# Minibinder variants against the ferric uptake regulation protein of Treponema

Target sequence: MRSSIYHTETKDLVLECLKEQKERNLSVLDIMAYLKEHGSTANITTVYRILDKFEEDNTVMRHGAEDGKKALFQYIEPQAGCMHHLHVQCTQCGRIIHLDCDTMEKAIQHISKEHGIEITCSASLLYGICSDCLKKREKAVDKSEGKKL

Starting binder sequence: QRFDFTDKAVRFVYRQLKKAAKDKRFSKKFRRQIKDFLDYGYEKYYDPEVLYYYYDQVQEALQ

A model of the two together, with the target as the first chain:
């Protein structure tokens, strides 16, 4: 009884983990930590199988990390319409920004209409540095130069 | 295609984990977890982070 009920419960915990952290890309070890915190004893292979199923039904989007050393996963909102939204991940803090304003909708339509490219969920991630991280970087530079006074 | 970090260290760790999955000095549960990861998670996702996660546990268990 426990293993059957536990796998159903594990799937729900994985989904809850992804939803609570939908602004970030999560590694399988991040998900394992969340499961352990919530009383799960599922092993890593069980989580991979759940993520495979979620990827197959477009519940999550899989990315490679920038360094290529791990797979990362992000929750896809059911109403997002992945073909109409671009996502940007900050390479410093990992925060993901969803570009769903009217201007970006028009940009996606332009790409489709004028350049013949349909943007897909699996290919809709851009990388950058968010304004908060840029401010921290600028403060670090100013502090270093001020010290040399 | 995923970039392969096939330096000697990653391949060495992979081989050590294959041996550990058959090494009766470790519990049956631990050996099964390593084998399941190597046969499924690593082959599909090529996830060296999890390789090193298990390798660290193997090394600690042998001390």
């Amino acid at each position: 009884m426990r293993s059957s009920i536990y796998h159903t419960e594990t799937k729900d915990l994985v989904l809850e983990c992804l939803k609570e952290q939908k602004e970030r890309n999560l590694s399988v070890l991040d998900i394992m930590a969340y499961l352990k915190e919530h009383g799960s004893t599922a092993n890593i292979t069980t989580v991979y199988r759940i993520l495979d199923k979620f990827e197959e039904d477009n519940t999550v989007m899989r990315h490679g990390a920038e360094d290529g050393k791990k797979a990362l996963f992000q929750y896809i909102e059911p109403q997002a319409g992945c073909m109409h939204h671009l996502h940007v991940q900050c390479t410093q803090c990992g925060r993901i920004i969803h570009l769903d304003c009217d201007t970006m909708e028009k940009a996606i339509q332009h790409i489709s209409k004028e350049h013949g490219i349909e943007i897909t969920c699996s290919a809709s991630l851009l990388y950058g540095i968010c304004s908060d991280c840029l401010k921290k970087r600028e403060k670090a530079v100013d502090k270093s130069e001020g010290k040399k006074l | 295609q995923r970039f392969d970090f096939t330096d000697k260290a990653v391949r060495f760790v992979y081989r050590q984990l294959k041996k550990a999955a058959k090494d009766k000095r470790f519990s049956k549960k631990f050996r099964r977890q390593i084998k399941d990861f190597l046969d499924y998670g690593y082959e599909k996702y090529y996830d060296p982070e999890v390789l090193y996660y298990y390798y660290d546990q193997v090394q600690e268990a042998l001390q």

All structures were computed, and every effect described here reflects a prediction of interface quality rather than a measurement.

## Q33R and P48V

In the starting design, the first reference, binder Gln33 (helix 2) rested against target Asn43, and binder Pro48 (helix 3) against target Lys69. With both replaced, the variant ranked lower. It had no reliable docked position, so neither replacement could be singled out.

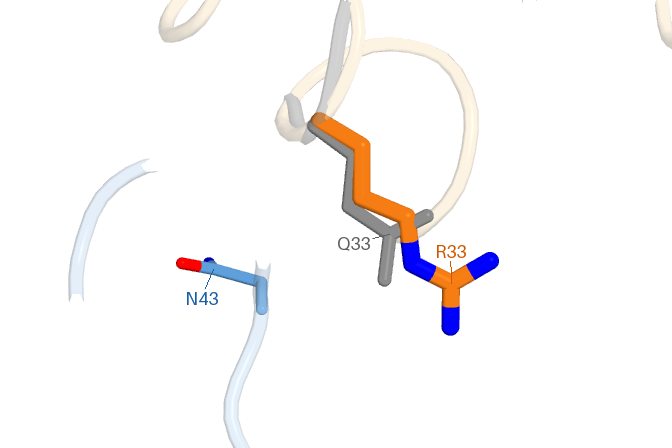
Q33R near target Asn43, overlaid on the reference pose, with the old side chain gray, the new one orange and target residues blue. The close-ups each come from a single predicted structure, whose polar contacts are dashed; the discussion ignores those that don't recur across predictions.

## Y45H and P48L

Binder Tyr45 (helix 2) lay against target Tyr48, Arg62, Ala71 and Phe73 and hydrogen-bonded to Asp52; binder Pro48 touched target Lys69. The pair was predicted to be harmless, leaving the reference unchanged. His45 hydrogen-bonded to target Asp52 and Arg62 but lost Ala71 and Phe73, while Leu48 formed a backbone hydrogen bond with target Lys69. Polar gains may have offset lost packing.

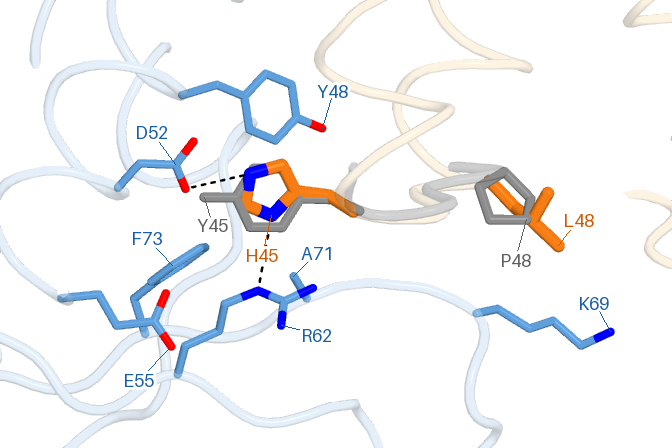
Y45H and P48L with target Tyr48, Asp52, Arg62 and Lys69.

## Q33R and Y45F

This variant altered binder Gln33, beside target Asn43, and removed the hydroxyl of binder Tyr45, a hydrogen-bond partner of target Asp52. It scored far below the reference and could not be placed with confidence. Both variants containing Q33R had fared poorly, casting suspicion on the arginine without isolating it.

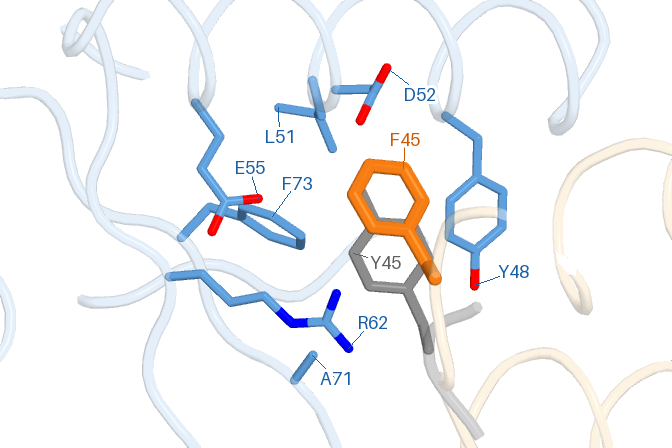
Y45F among target Tyr48, Asp52, Arg62 and Phe73.

## F37S and Y53K

Binder Phe37 (helix 2) contacted target Tyr48 and hydrogen-bonded through backbone to Thr45, while binder Tyr53 (helix 3) covered target Leu29 and Ile44. Predicted binding was much weaker after replacement, with no dependable pose. Trading aromatic rings for polar side chains probably removed nonpolar packing.

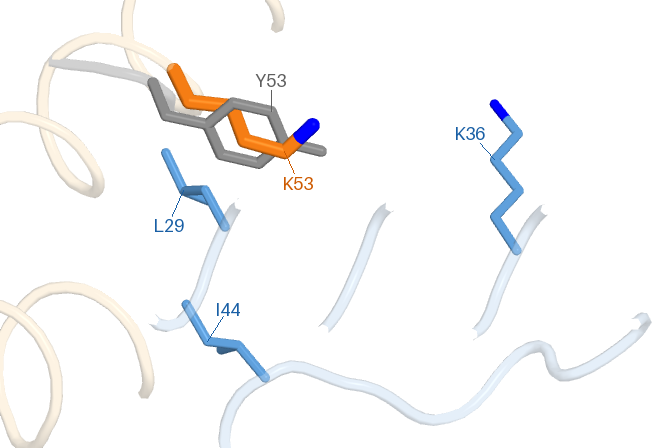
Y53K beside target Leu29, Lys36 and Ile44.

## Y40F and K44R

In helix 2, binder Tyr40 packed against target Thr45, Tyr48 and Arg49 and hydrogen-bonded to Asp52, which also formed a salt bridge with binder Lys44. These conservative replacements were predicted to destabilize the complex, and the docking became uncertain. Losing the hydroxyl or reshaping the cation may have disturbed the bonds to target Asp52.

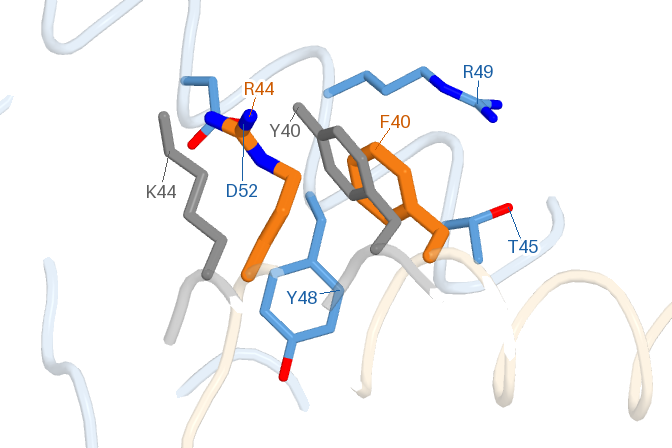
Y40F and K44R with target Thr45, Tyr48, Arg49 and Asp52.

## Y40L and V50Y

Binder Tyr40, which spanned target Thr45 to Asp52, was replaced along with binder Val50 (helix 3), which sat against target Leu29 and Ile44. The variant ranked far lower and lacked a credible pose. Leucine cannot supply tyrosine's hydrogen bond, and a large ring may not fit valine's space.

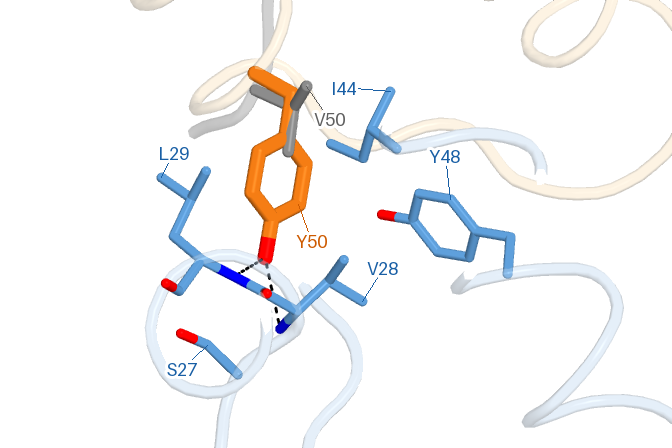
V50Y near target Val28, Leu29, Ile44 and Tyr48.

## Y40N and Y46L

Binder Tyr40 both packed and hydrogen-bonded against a target helix, whereas the binder's loop residue Tyr46 only grazed target Gly68 and Lys69. Together the replacements were predicted to be harmful. No trustworthy arrangement emerged, but asparagine was plausibly too short to substitute for Tyr40.

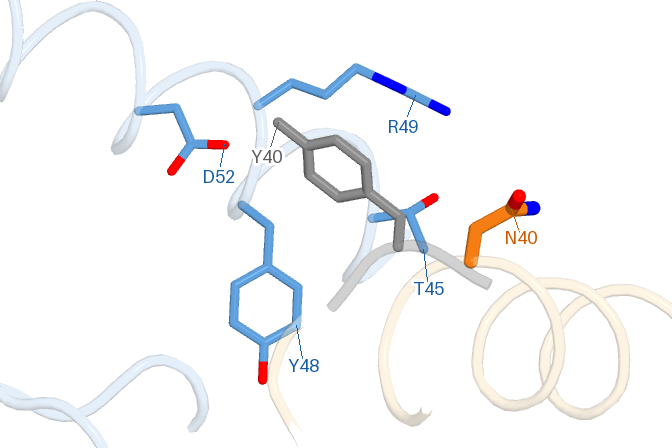
Y40N with target Thr45, Tyr48, Arg49 and Asp52.

## Y40H and D47E

Besides binder Tyr40, the partner of target Asp52, this variant changed the binder's loop residue Asp47, which hydrogen-bonded to target Tyr48 and touched Lys70. It fell far below the reference, with its placement unresolved. A smaller ring or a longer acid could each have misaligned a hydrogen bond.

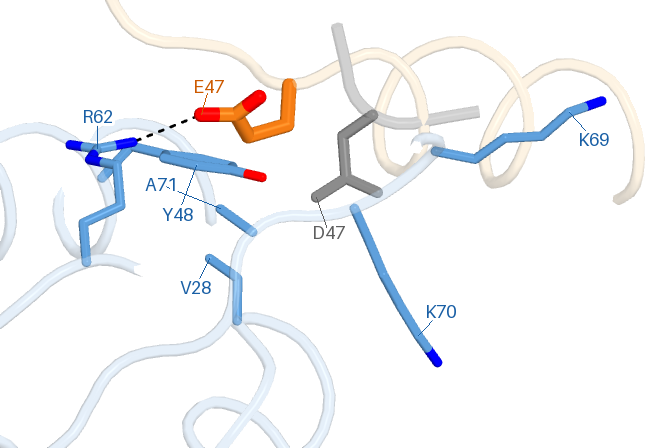
D47E near target Tyr48, Lys69, Lys70 and Ala71.

## D36L and Y54F

Binder Asp36 (helix 2) met target Thr45 through packing and a backbone hydrogen bond, and binder Tyr54 (helix 3) leaned on target Ile44. Making both more hydrophobic was predicted to destabilize the complex greatly. Without a well-defined pose, the contacts offered no explanation.

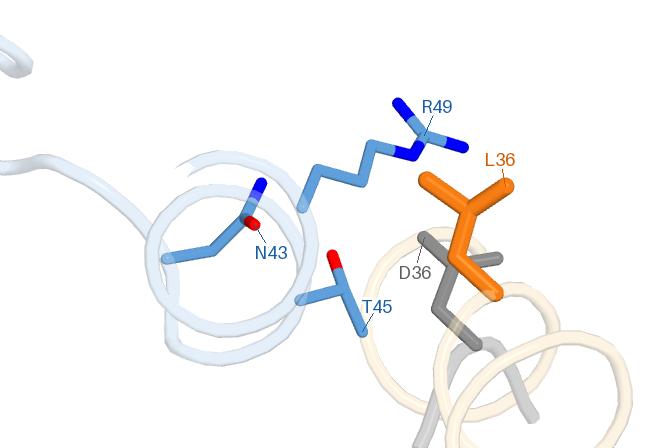
D36L near target Asn43, Thr45 and Arg49.

## Y46G and P48V

Binder Tyr46 brushed target Gly68 and Lys69, and binder Pro48 packed against that same lysine. The variant ranked far higher and became the reference, carrying both replacements forward. Binder Val48 and Glu49 made backbone hydrogen bonds with target Lys69, and binder Asp47 gained packing on target Tyr48.

Unlike proline, valine has a backbone NH to donate. However, P48L had made a similar bond without a net gain, and P48V had ranked lower alongside Q33R, so glycine's flexibility may also have helped the loop settle.

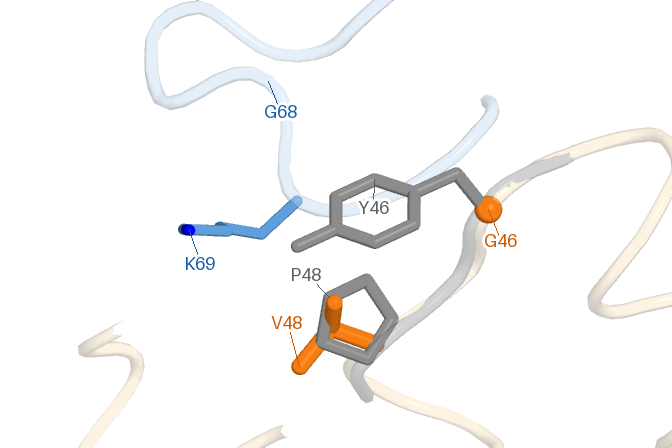
P48V and Y46G beside target Gly68 and Lys69.

## F37Y and Y45I

Binder Phe37 engaged target Thr45 and Tyr48, and binder Tyr45 now packed against target Tyr48, Arg62, Ala71 and Phe73 without its earlier hydrogen bond. The replacements made predicted binding much weaker. Tyr37 lost the bond to target Thr45, Ile45 missed target Ala71 and Phe73, and the salt bridge of binder Lys44 disappeared. Isoleucine probably filled the ring's site poorly.

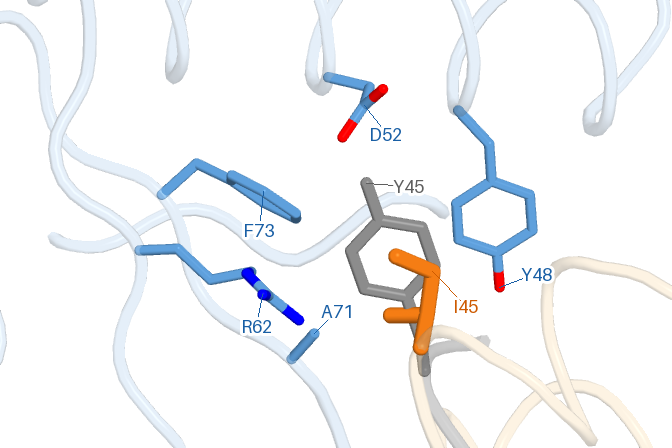
Y45I with target Tyr48, Arg62, Ala71 and Phe73.

## Y45R and E49D

Binder Tyr45 reached target Phe73, while binder Glu49 (helix 3) touched target Leu29, bonded to the Lys69 backbone and formed a salt bridge with Lys70. This variant scored far below the reference. Arg45 paired with target Asp52 but approached the like-charged Arg62 and lost Ala71 and Phe73. The shorter Asp49 kept neither polar bond. Repulsion and reduced reach may both have contributed.

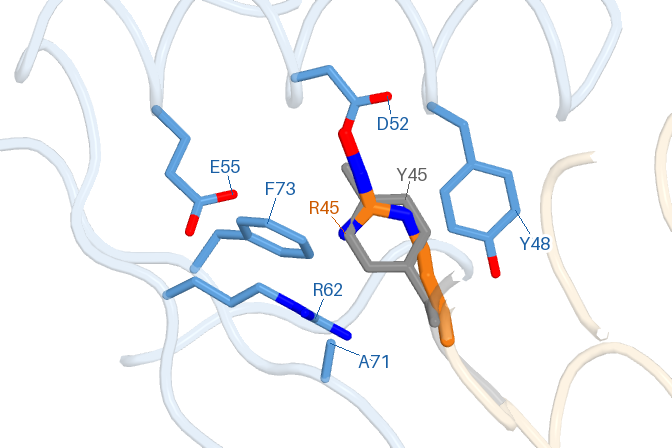
Y45R near target Asp52, Glu55, Arg62 and Phe73.

## F37V and Y54M

The rings of binder Phe37 and Tyr54 rested on target Tyr48 and Ile44, respectively. Their replacement was predicted to be very harmful, and no convincing pose remained. Hydrophobicity alone seemed insufficient at one or both positions.

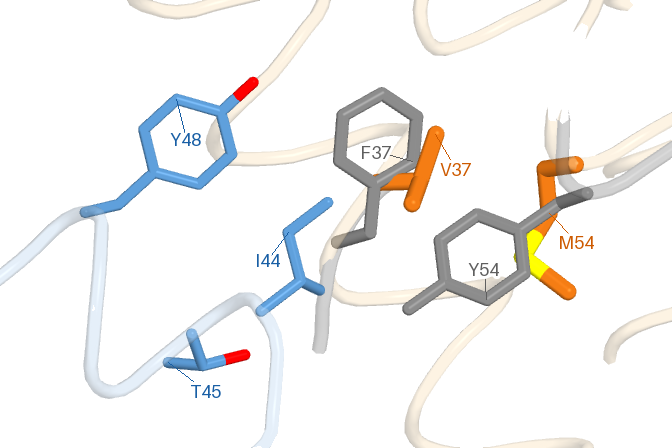
F37V and Y54M with target Ile44, Thr45 and Tyr48.

## F5Y and Y40E

Binder Phe5, in the N-terminal loop, touched target Lys69, and binder Tyr40 lay across target Thr45, Tyr48 and Arg49, bonded to Asp52. The variant ranked lower. Tyr5 retained its contact, but Glu40 exchanged all of the tyrosine's interactions for a salt bridge with target Arg49. That bridge, and another from binder Asp7 to target Lys69, apparently did not compensate.

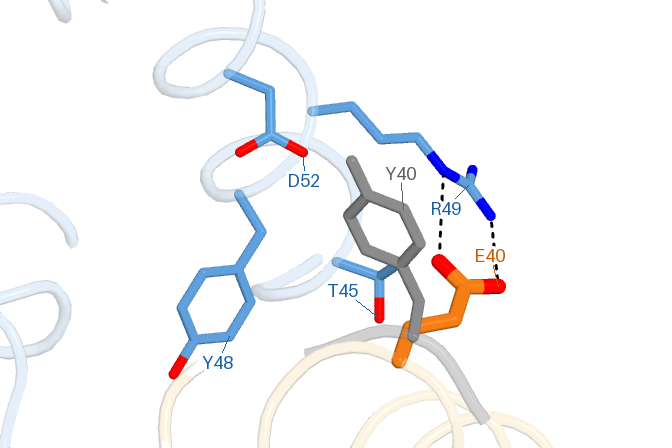
Y40E with target Thr45, Tyr48, Arg49 and Asp52.

## F3Y and Y45F

The binder's loop residue Phe3 had no persistent target contact, whereas binder Tyr45 lay against target Tyr48, Arg62, Ala71 and Phe73. Predicted binding was much stronger, and both replacements entered the reference. Tyr3 still made no lasting contact; Phe45 packed against target Tyr48, Asp52, Arg62 and Phe73. Binder Asp7 gained a salt bridge to target Lys69, and binder Lys44 a backbone hydrogen bond to target Arg62, although binder Glu49 lost its bond to Lys69.

Y45F had scored poorly with Q33R, when the reference tyrosine still bonded to target Asp52. With that bond already gone, the hydroxyl may have become dispensable, though an indirect effect of F3Y remained possible.

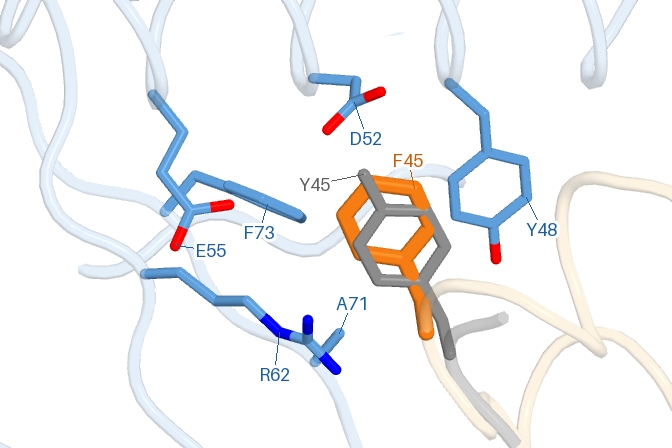
Y45F among target Tyr48, Asp52, Arg62 and Phe73.

## F5M and Y54T

Binder Phe5 now packed against target Glu66 and Lys69, with a backbone hydrogen bond to the latter, and binder Tyr54 contacted target Ile44. The variant ranked far below the reference. Met5 only skimmed target Lys69 and Thr54 had no stable contact, suggesting that the rings had provided useful reach and surface.

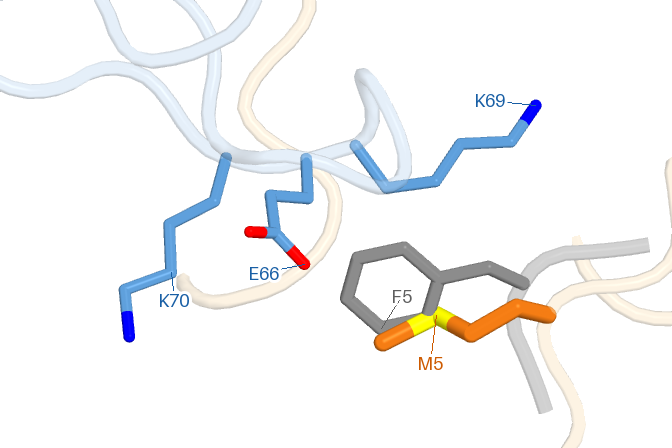
F5M beside target Glu66, Lys69 and Lys70.

## K44E and Y53L

Binder Lys44 formed a salt bridge with target Asp52, and binder Tyr53 covered target Leu29 and Ile44. A large destabilization of the complex was predicted. Glu44 kept the backbone bond to target Arg62 but lost Asp52, as expected of like charges. Leu53 hardly reached either nonpolar partner, probably adding to the cost.

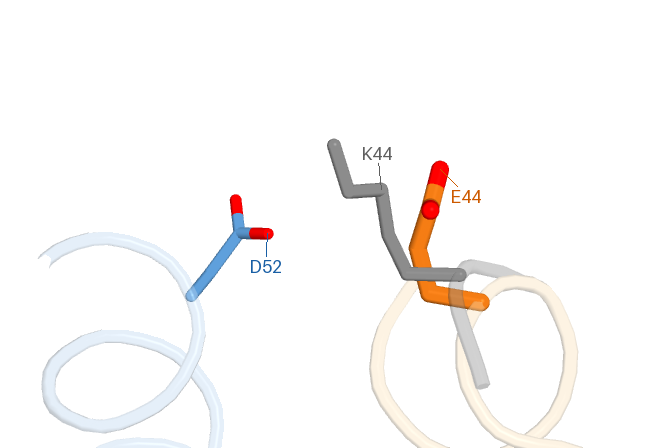
K44E beside target Asp52.

## Y53L and Y54H

Binder Tyr53 and Tyr54 both lay on target Ile44, with Tyr53 extending to Leu29. Replacing them gave a variant that scored far below the reference. Leu53 retained only target Leu29, His54 scarcely touched Ile44, and the hydrogen bond and salt bridge from binder Phe5 and Asp7 to target Lys69 vanished. Uncovering Ile44 may have loosened the wider interface.

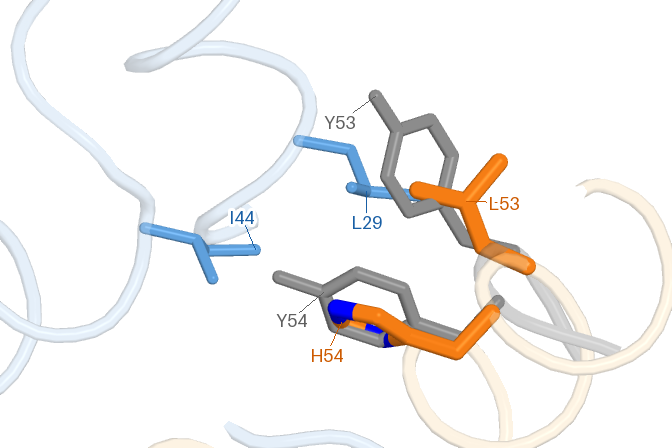
Y53L and Y54H with target Leu29 and Ile44.

## What the predictions favor

The best design combined F3Y, Y45F, Y46G and P48V, ranked far above the start and had a confidently predicted interface.

Final binder sequence: QRYDFTDKAVRFVYRQLKKAAKDKRFSKKFRRQIKDFLDYGYEKFGDVEVLYYYYDQVQEALQ

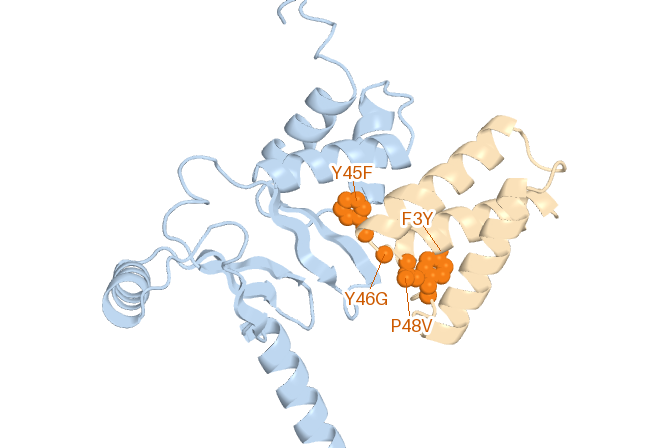
The final complex, with the target pale blue, the binder pale orange and side chains that differ from the start as orange spheres.

Because replacements came in pairs, individual preferences remain inferences. The predictions favor aromatic binder residues around target Tyr48: Phe37, Phe45 reaching target Arg62 and Phe73, and Tyr40, whose hydroxyl joins binder Lys44 in engaging target Asp52. The nonpolar target residues Leu29 and Ile44 appear best covered by a compact Val50 and the large rings of Tyr53 and Tyr54.

Target Lys69 and Lys70 suit the binder's acidic Asp7 and Glu49, with Phe5 packing alongside. The favored binder turn has a flexible Gly46, Asp47 hydrogen-bonded to target Tyr48, and Val48 with its backbone free to bond to target Lys69.

The predictions argue against shrinking the interface rings, placing an acid opposite target Asp52 or a cation at binder position 45, and trading broad packing for a salt bridge. Arginine at binder position 33 and tyrosine at 50 also warrant caution.